Student: One leucine in the target meets the binder twice, through backbone pairing and through packing. It lies on a strand of the heat shock protein HslJ from Arcicella.

The target sequence is: MKKNIYRTVAVALLTTFVWACGITLDPTPLCGCSPVLSLSDIMVGKWNFVGYVKEDSLVIEKELVKASTAKFPVDLEIARNNTAQNINDLTINGKSAVNIYNGSMTLATSTSWRDWTGLTSGSLGQTKMAGSPTEMAFELKYFNSLLVSEQVKIEDGMNLLLRIKIPNDEMLFVRKR

The starting 77-residue minibinder is: SEIEVTVKPAGGDNTYTATVKDDDDNTKEVTFKVENDDDDDDKKLKVSVFLNDDGELYVVFRTKDGSSVSIKIDDDD

A model of the two together, with the target as the first chain:
């Protein structure tokens, strides 16, 4: 049996939505950002994990990420660390394939949240529930990737995207409402 | 089941081939053209995603100038 992936949009023109008013008046301002929001302000919230990006590829574990059904059971919540005096000290928590986790991250100072910015992970705590070999392998890669994060970048478009750069890959997240 | 979506330049100007590969080494390819008026240094497309309101996920390949092509992941016809 032959499956075609032929639902491709064949041609895209340069789609620039240039408005002289200098702000997004479009009905889809995803975050309602103002020019004064810091990177950490935009990062705070819930993010759904999609997969790993390598140069020119995206790898998705469909059954565990469930991206094609909009379920996204693997997630990352980023919050401010209210016990820290630095606004760039963040806490993280979420659920991977089997286990829940929590930890911390520290964000370097940035002048533009659309550029790569230094990100340093602290320790990561997790529950120790056992899953299938596939689940455990996915989860190990997910937690190890978070622990070795190097940089972060926000992309604003139809969705708000969070990219976490790791030594050989990027972790890709999409904003949850 | 793991899916890998890759894009590479093809033999023509502004022409690319996207390959979707699953765990069973089944591959499917689609070739497409992207309008490109300013490709100074790098022919690589940036890889991104688009999740629409119905929960359908698209892999998006974007030029430096913002032109894009989208490929829907969940194709079970």

How do they fit together?

Tutor: That leucine is target L58. The binder's first strand pairs with the target backbone from D56 to K62, while its fourth strand reaches target M158, L161 and R163. All structures and binding changes here are computed, not measured. Residues belong to the binder unless marked as the target's, and the parent sequence is the best design so far.

Student: S48 grazes target L58 and L161, and G55 skims target A67 to A70. What does S48Q+G55I do to binding?

Tutor: It greatly weakens predicted binding. No reliable pose emerges; either larger side chain may crowd the interface.

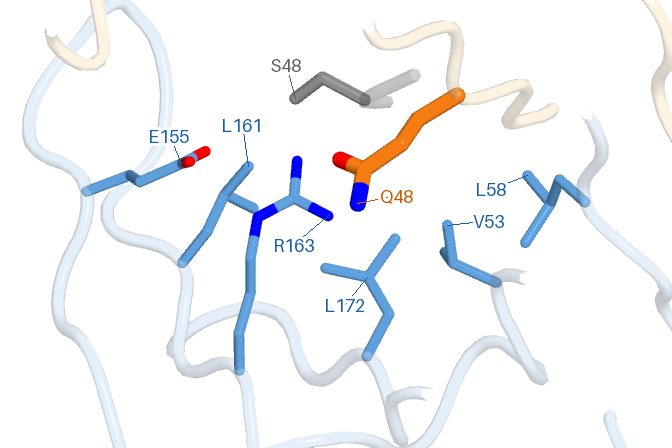
S48Q near target L58, L161 and R163, with the old side chain gray, the new one orange and target residues blue. These views use one predicted model apiece and draw its polar contacts as dashes; the text goes by what most predictions agree on, which may be fewer bonds.

Student: V7 pairs with the backbone of target D56, while V69 has no stable contact. True or false: V7K+V69L binds less well than the parent sequence.

Tutor: True, far less well in the prediction. The binder's placement becomes uncertain, perhaps because lysine unsettles the end of the paired strand, though V69L could contribute.

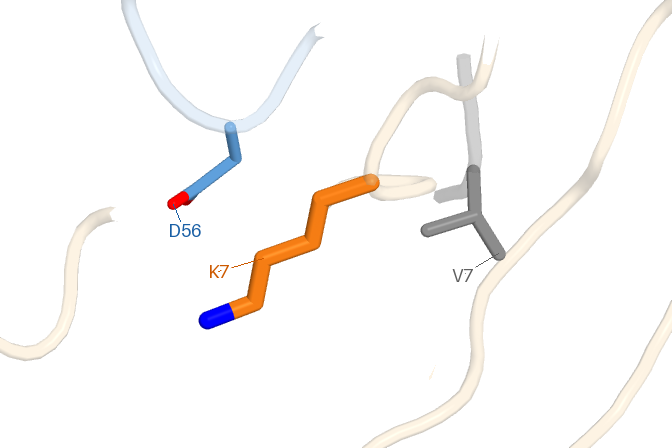
V7K beside target D56.

Student: F50 rests against target M158, and K72 is off the interface. Does F50I+K72D lose or gain affinity?

Tutor: It loses much of its predicted affinity and has no dependable pose. Aromatic rings pack well against methionine, so isoleucine may fit poorly, but the charge reversal could also matter.

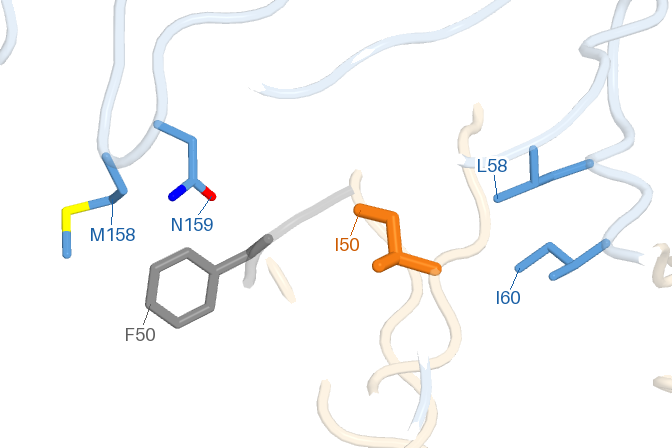
F50I near target M158 and N159.

Student: T6 touches target D56 and S57. L51 touches target F72, and its backbone hydrogen-bonds to target N159. How would you describe the impact of T6L+L51Q?

Tutor: Strongly negative, most likely, with no clear docking predicted. Polar glutamine may suit position 51 badly, though its effect cannot be separated from that of T6L.

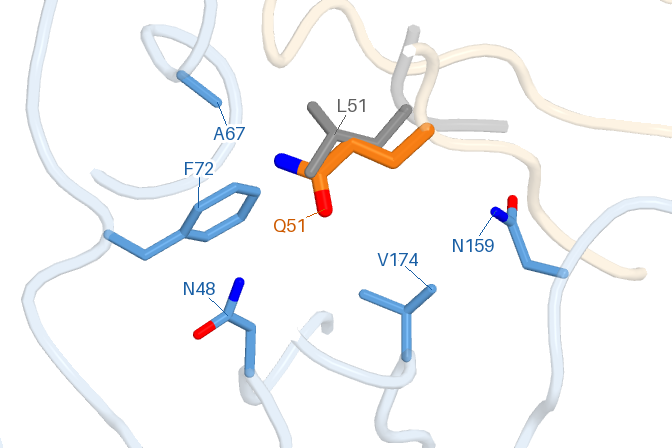
L51Q near target F72 and N159.

Student: I71, on strand six, has no lasting contact, and loop residue I73 brushes target K62. Is I71T+I73W likely to hurt the interaction?

Tutor: Yes, the predicted harm is large, and the pose is unresolved. Such sparse contacts explain little; the binder's own fold may suffer.

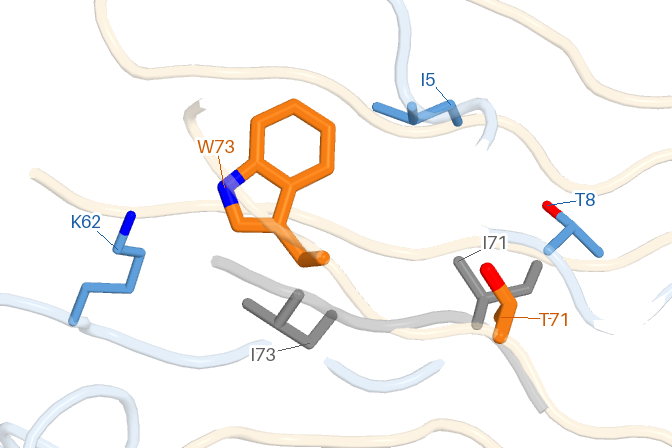
I71T+I73W with target I5, T8 and K62.

Student: E35 and D77 sit in loops without steady target contacts. Does E35I+D77S make the binder bind better?

Tutor: No, it is predicted to bind worse. Neither new residue engages the target, but the pose shifts and S1 loses a backbone hydrogen bond to target E63, suggesting an indirect effect.

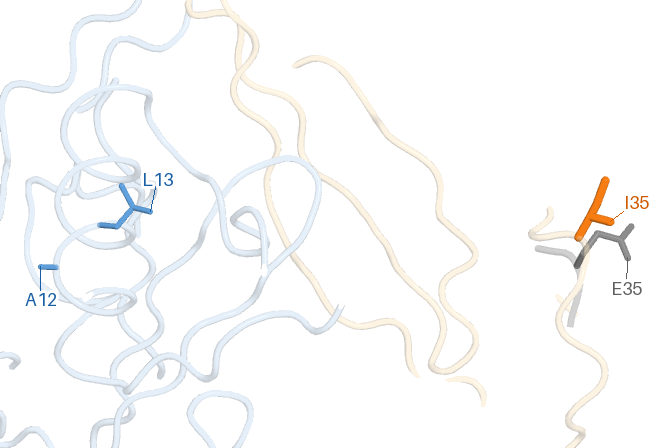
E35I with target A12 and L13.

Student: I3 pairs with the backbone of target I60 and leans on target K62. What does I3L+D77S, with that same terminal mutation, do to binding?

Tutor: Nothing notable; modelled binding holds steady. L3 keeps both contacts, as suits a similar side chain. D76 gains a salt bridge to target K62 without evident benefit, and the starting design remains the parent sequence.

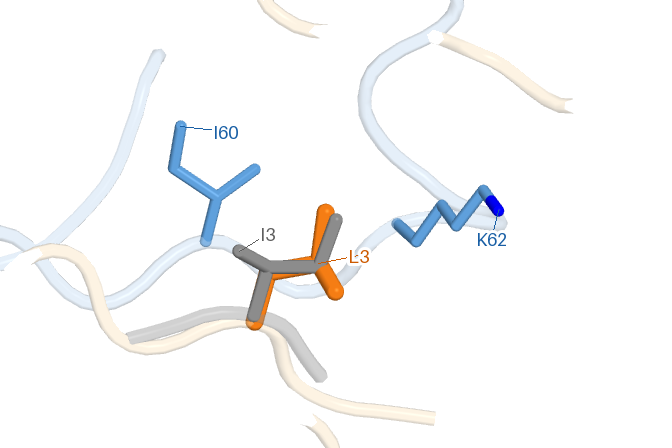
I3L beside target I60 and K62.

Student: Back to T6, against target D56 and S57, and L51, against target F72 and N159. True or false: T6S+L51W binds less well than the parent sequence.

Tutor: False; it is predicted to bind better, and both mutations carry forward. In a shifted pose, W51 lies against target V50, V65 and V174 and keeps the backbone bond to target N159. S6 still touches target S57, and D75 gains a backbone hydrogen bond to target K62. The broad indole covering a valine-rich patch plausibly explains the gain, though serine may help.

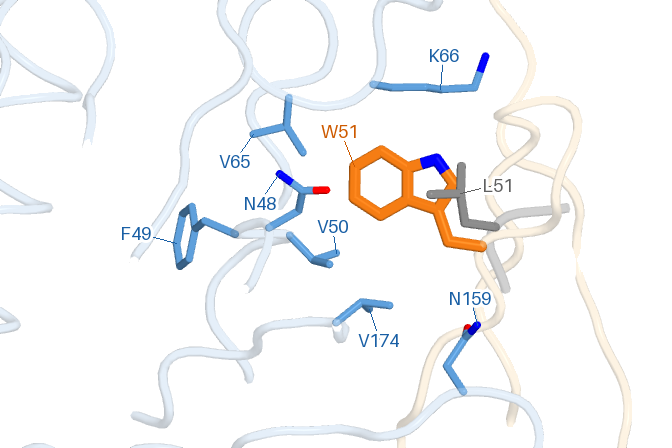
L51W among target V50, V65, N159 and V174.

Student: F32 and I71, on strands three and six, lack steady target contacts. Does F32W+I71L lose or gain affinity?

Tutor: It loses predicted affinity heavily, and no trustworthy pose remains. Reshaping these hydrophobic residues may disturb the binder's internal packing.

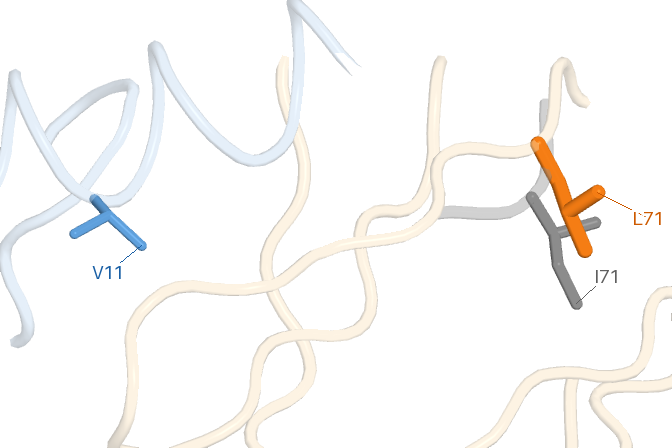
I71L with target V11.

Student: V5 pairs with the backbone of target L58, while N52 holds no contact. How would you describe the impact of V5M+N52F?

Tutor: Very negative, according to the prediction, which cannot place the binder reliably. Valine favors strand geometry, so methionine might loosen the pairing, but N52F is equally suspect.

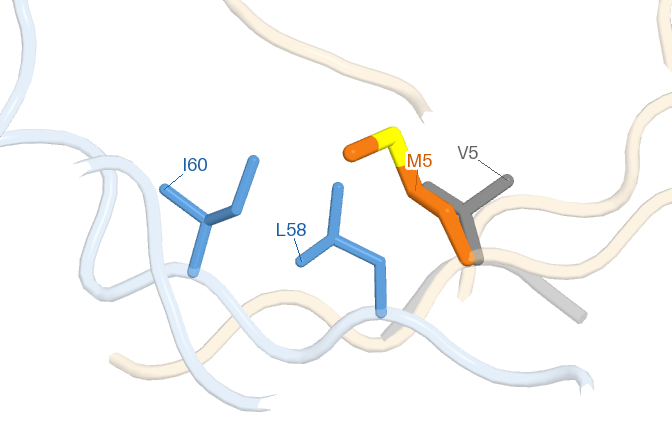
V5M beside target L58 and I60.

Student: On strand four, V47 touches target D56 and S57, with a backbone bond to target R163, and V49 touches target V50 and L172. Is V47I+V49A likely to hurt the interaction?

Tutor: No, it is expected to help, and it becomes the parent sequence. I47 reaches target L58 while keeping target S57 and R163, and A49 makes only glancing contacts. The pose shifts: K46 settles against target R163, L57 meets target V65, and W51 trades packing against that valine for a hydrogen bond to its backbone. Enlarging one side chain while trimming another may seat the strand better.

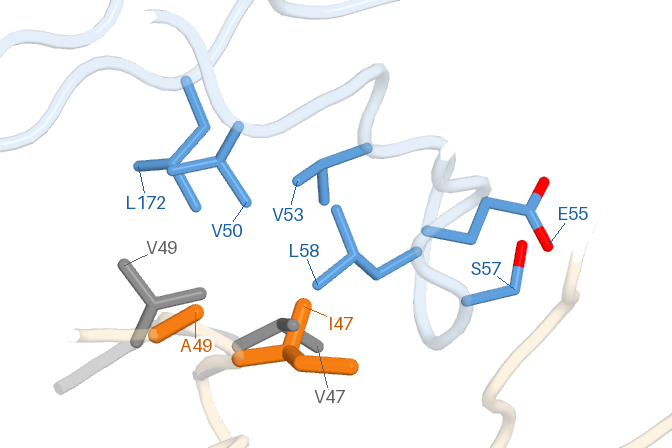
V47I+V49A near target V50, S57, L58 and L172.

Student: K33, on strand three, and D76, in the tail, have no regular target partners. Does K33F+D76N improve binding?

Tutor: No, predicted binding stays about the same, probably because both positions remain outside the interface.

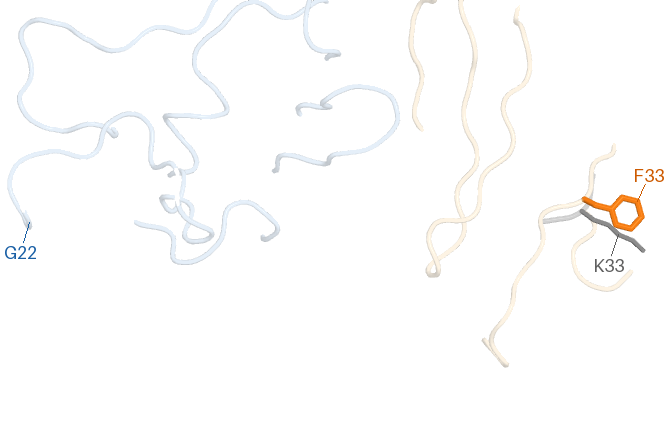
K33F with target G22.

Student: E2 lies against target V59, and S67 makes no steady contact. What does E2W+S67D do to binding?

Tutor: It weakens predicted binding. W2 rests on target E61 instead, and the pose moves. W51 gains packing with target V65 and K66 but leaves target V50, L57 leaves target V65, and S1 unpairs from target K62. The bulky ring may pull the strand's end out of place.

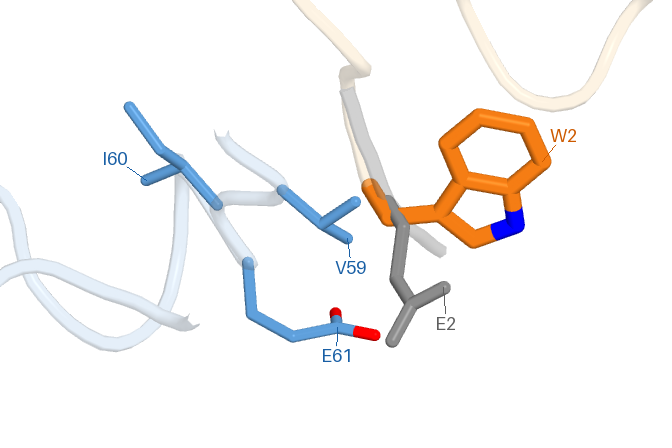
E2W beside target V59, I60 and E61.

Student: Neither E56, on strand five, nor loop residue D65 holds on to the target. True or false: E56D+D65N binds less well than the parent sequence.

Tutor: True, by a wide predicted margin. S1 gains hydrogen bonds, but F50 loses target M158, and W51 loses target V65 and A67. Neither new residue makes steady contact, so the cause is unclear.

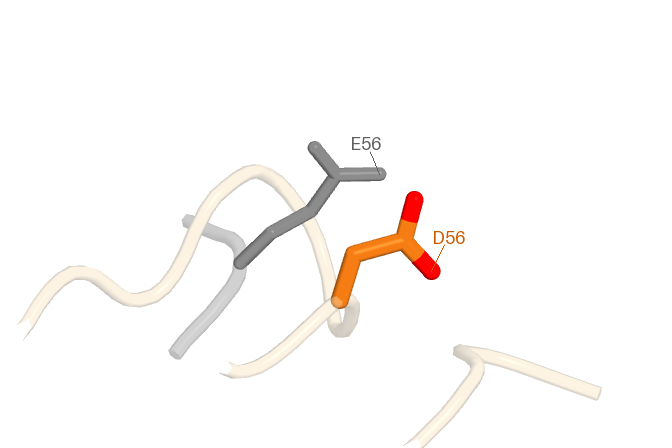
E56D, with no target residue close enough to draw.

Student: N52 has no steady partner, and I73 just reaches target V65. Does N52D+I73V lose or gain affinity?

Tutor: It loses predicted affinity. D52 grazes target R177 and V73 grazes target K62, while target K66 exchanges its contact with D75 for a salt bridge to E56. These small changes offer no clear explanation.

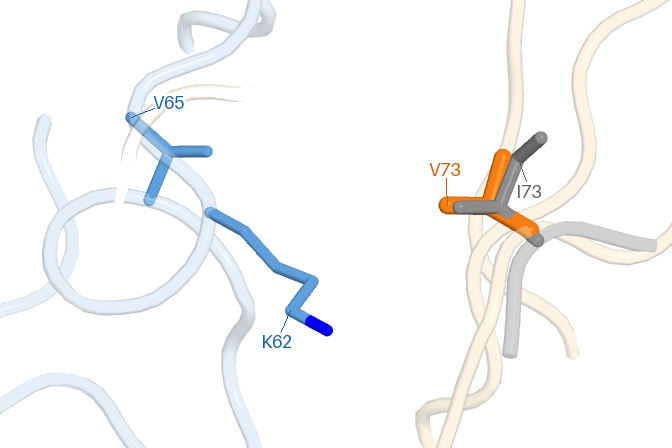
I73V near target K62 and V65.

Student: E2 touches target V59, whereas S70, on strand six, is off the interface. How would you describe the impact of E2W+S70T?

Tutor: Strongly negative, the prediction suggests. W2 again lies on target E61, adding a backbone hydrogen bond. As the pose shifts, W51 loses its bond to target V65 and its contact with target A67, and L57 leaves target V65. Two losses with different partners implicate E2W without isolating it.

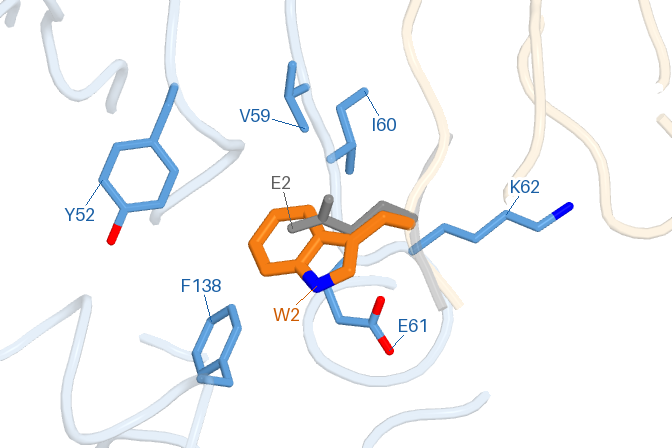
E2W near target V59, E61 and K62.

Student: In the parent sequence, loop residue K44 and strand residue R62 lack stable contacts. Is K44R+R62T likely to hurt the interaction?

Tutor: No, the modelled interaction stays much the same, presumably because neither replacement engages the target.

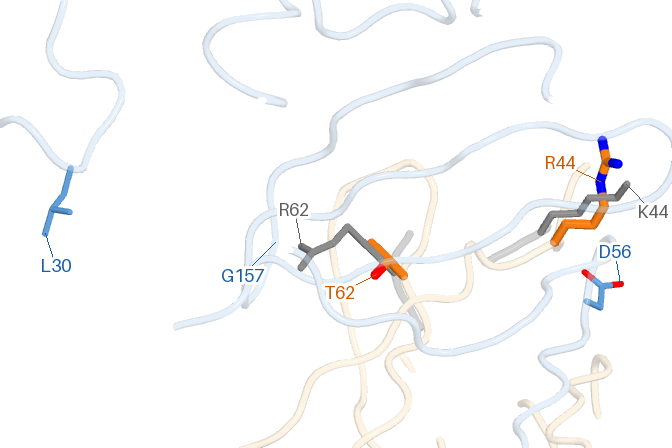
K44R+R62T with target L30, D56 and G157.

Student: E56 is similarly unengaged. Does K44R+E56D make the binder bind better?

Tutor: No, computed binding is about the same. R44 forms a salt bridge with target E55, and D56 forms one with target K66, which loses its contact with D75. Water may compete with such bridges, limiting their value. E56D is tolerated here, so the earlier loss may reflect D65N or that combination.

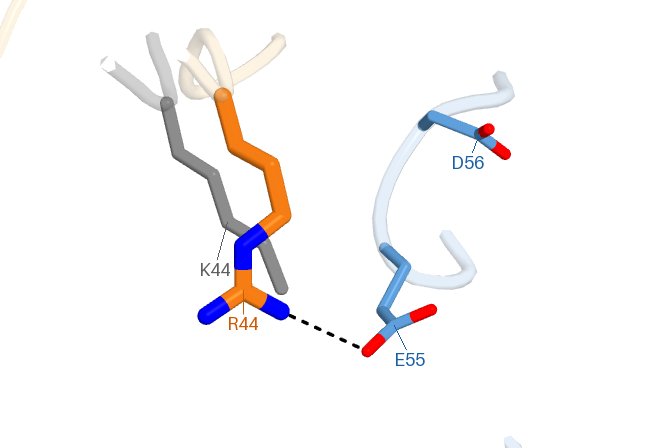
K44R beside target E55 and D56.

Student: Which design comes out best overall?

Tutor: The one carrying T6S+V47I+V49A+L51W, which has a confidently modelled interface and is predicted to bind far better than the start.

Its sequence is: SEIEVSVKPAGGDNTYTATVKDDDDNTKEVTFKVENDDDDDDKKLKISAFWNDDGELYVVFRTKDGSSVSIKIDDDD

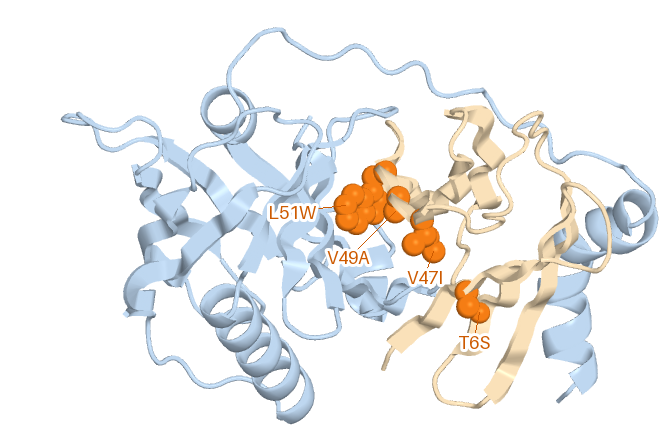
The whole final complex, with the target pale blue, the binder pale orange and side chains that differ from the start as orange spheres.

Student: What does this target want from a binder?

Tutor: The predictions favor backbone pairing of S1, I3, V5 and V7 with target K62, I60, L58 and D56, with leucine also tolerated at position 3. Beside that, they favor hydrophobic packing: I47 and V59 against target L58, aromatic F50 against target M158, and L57 against target I60 and V65. Tryptophan at 51 both covers target N48, V50 and A67 and hydrogen-bonds to the backbone of target L64 and V65. The larger residues at 47 and 51 come paired with small ones at 49 and 6, so the credit is shared.

The predictions disfavor variants with tryptophan at 2, methionine at 5, lysine at 7, glutamine at 48 or 51, or isoleucine at 50, though each has a companion mutation. Changing hydrophobic residues off the interface, such as F32 and I71, also looks risky, and extra salt bridges bring no evident predicted gain.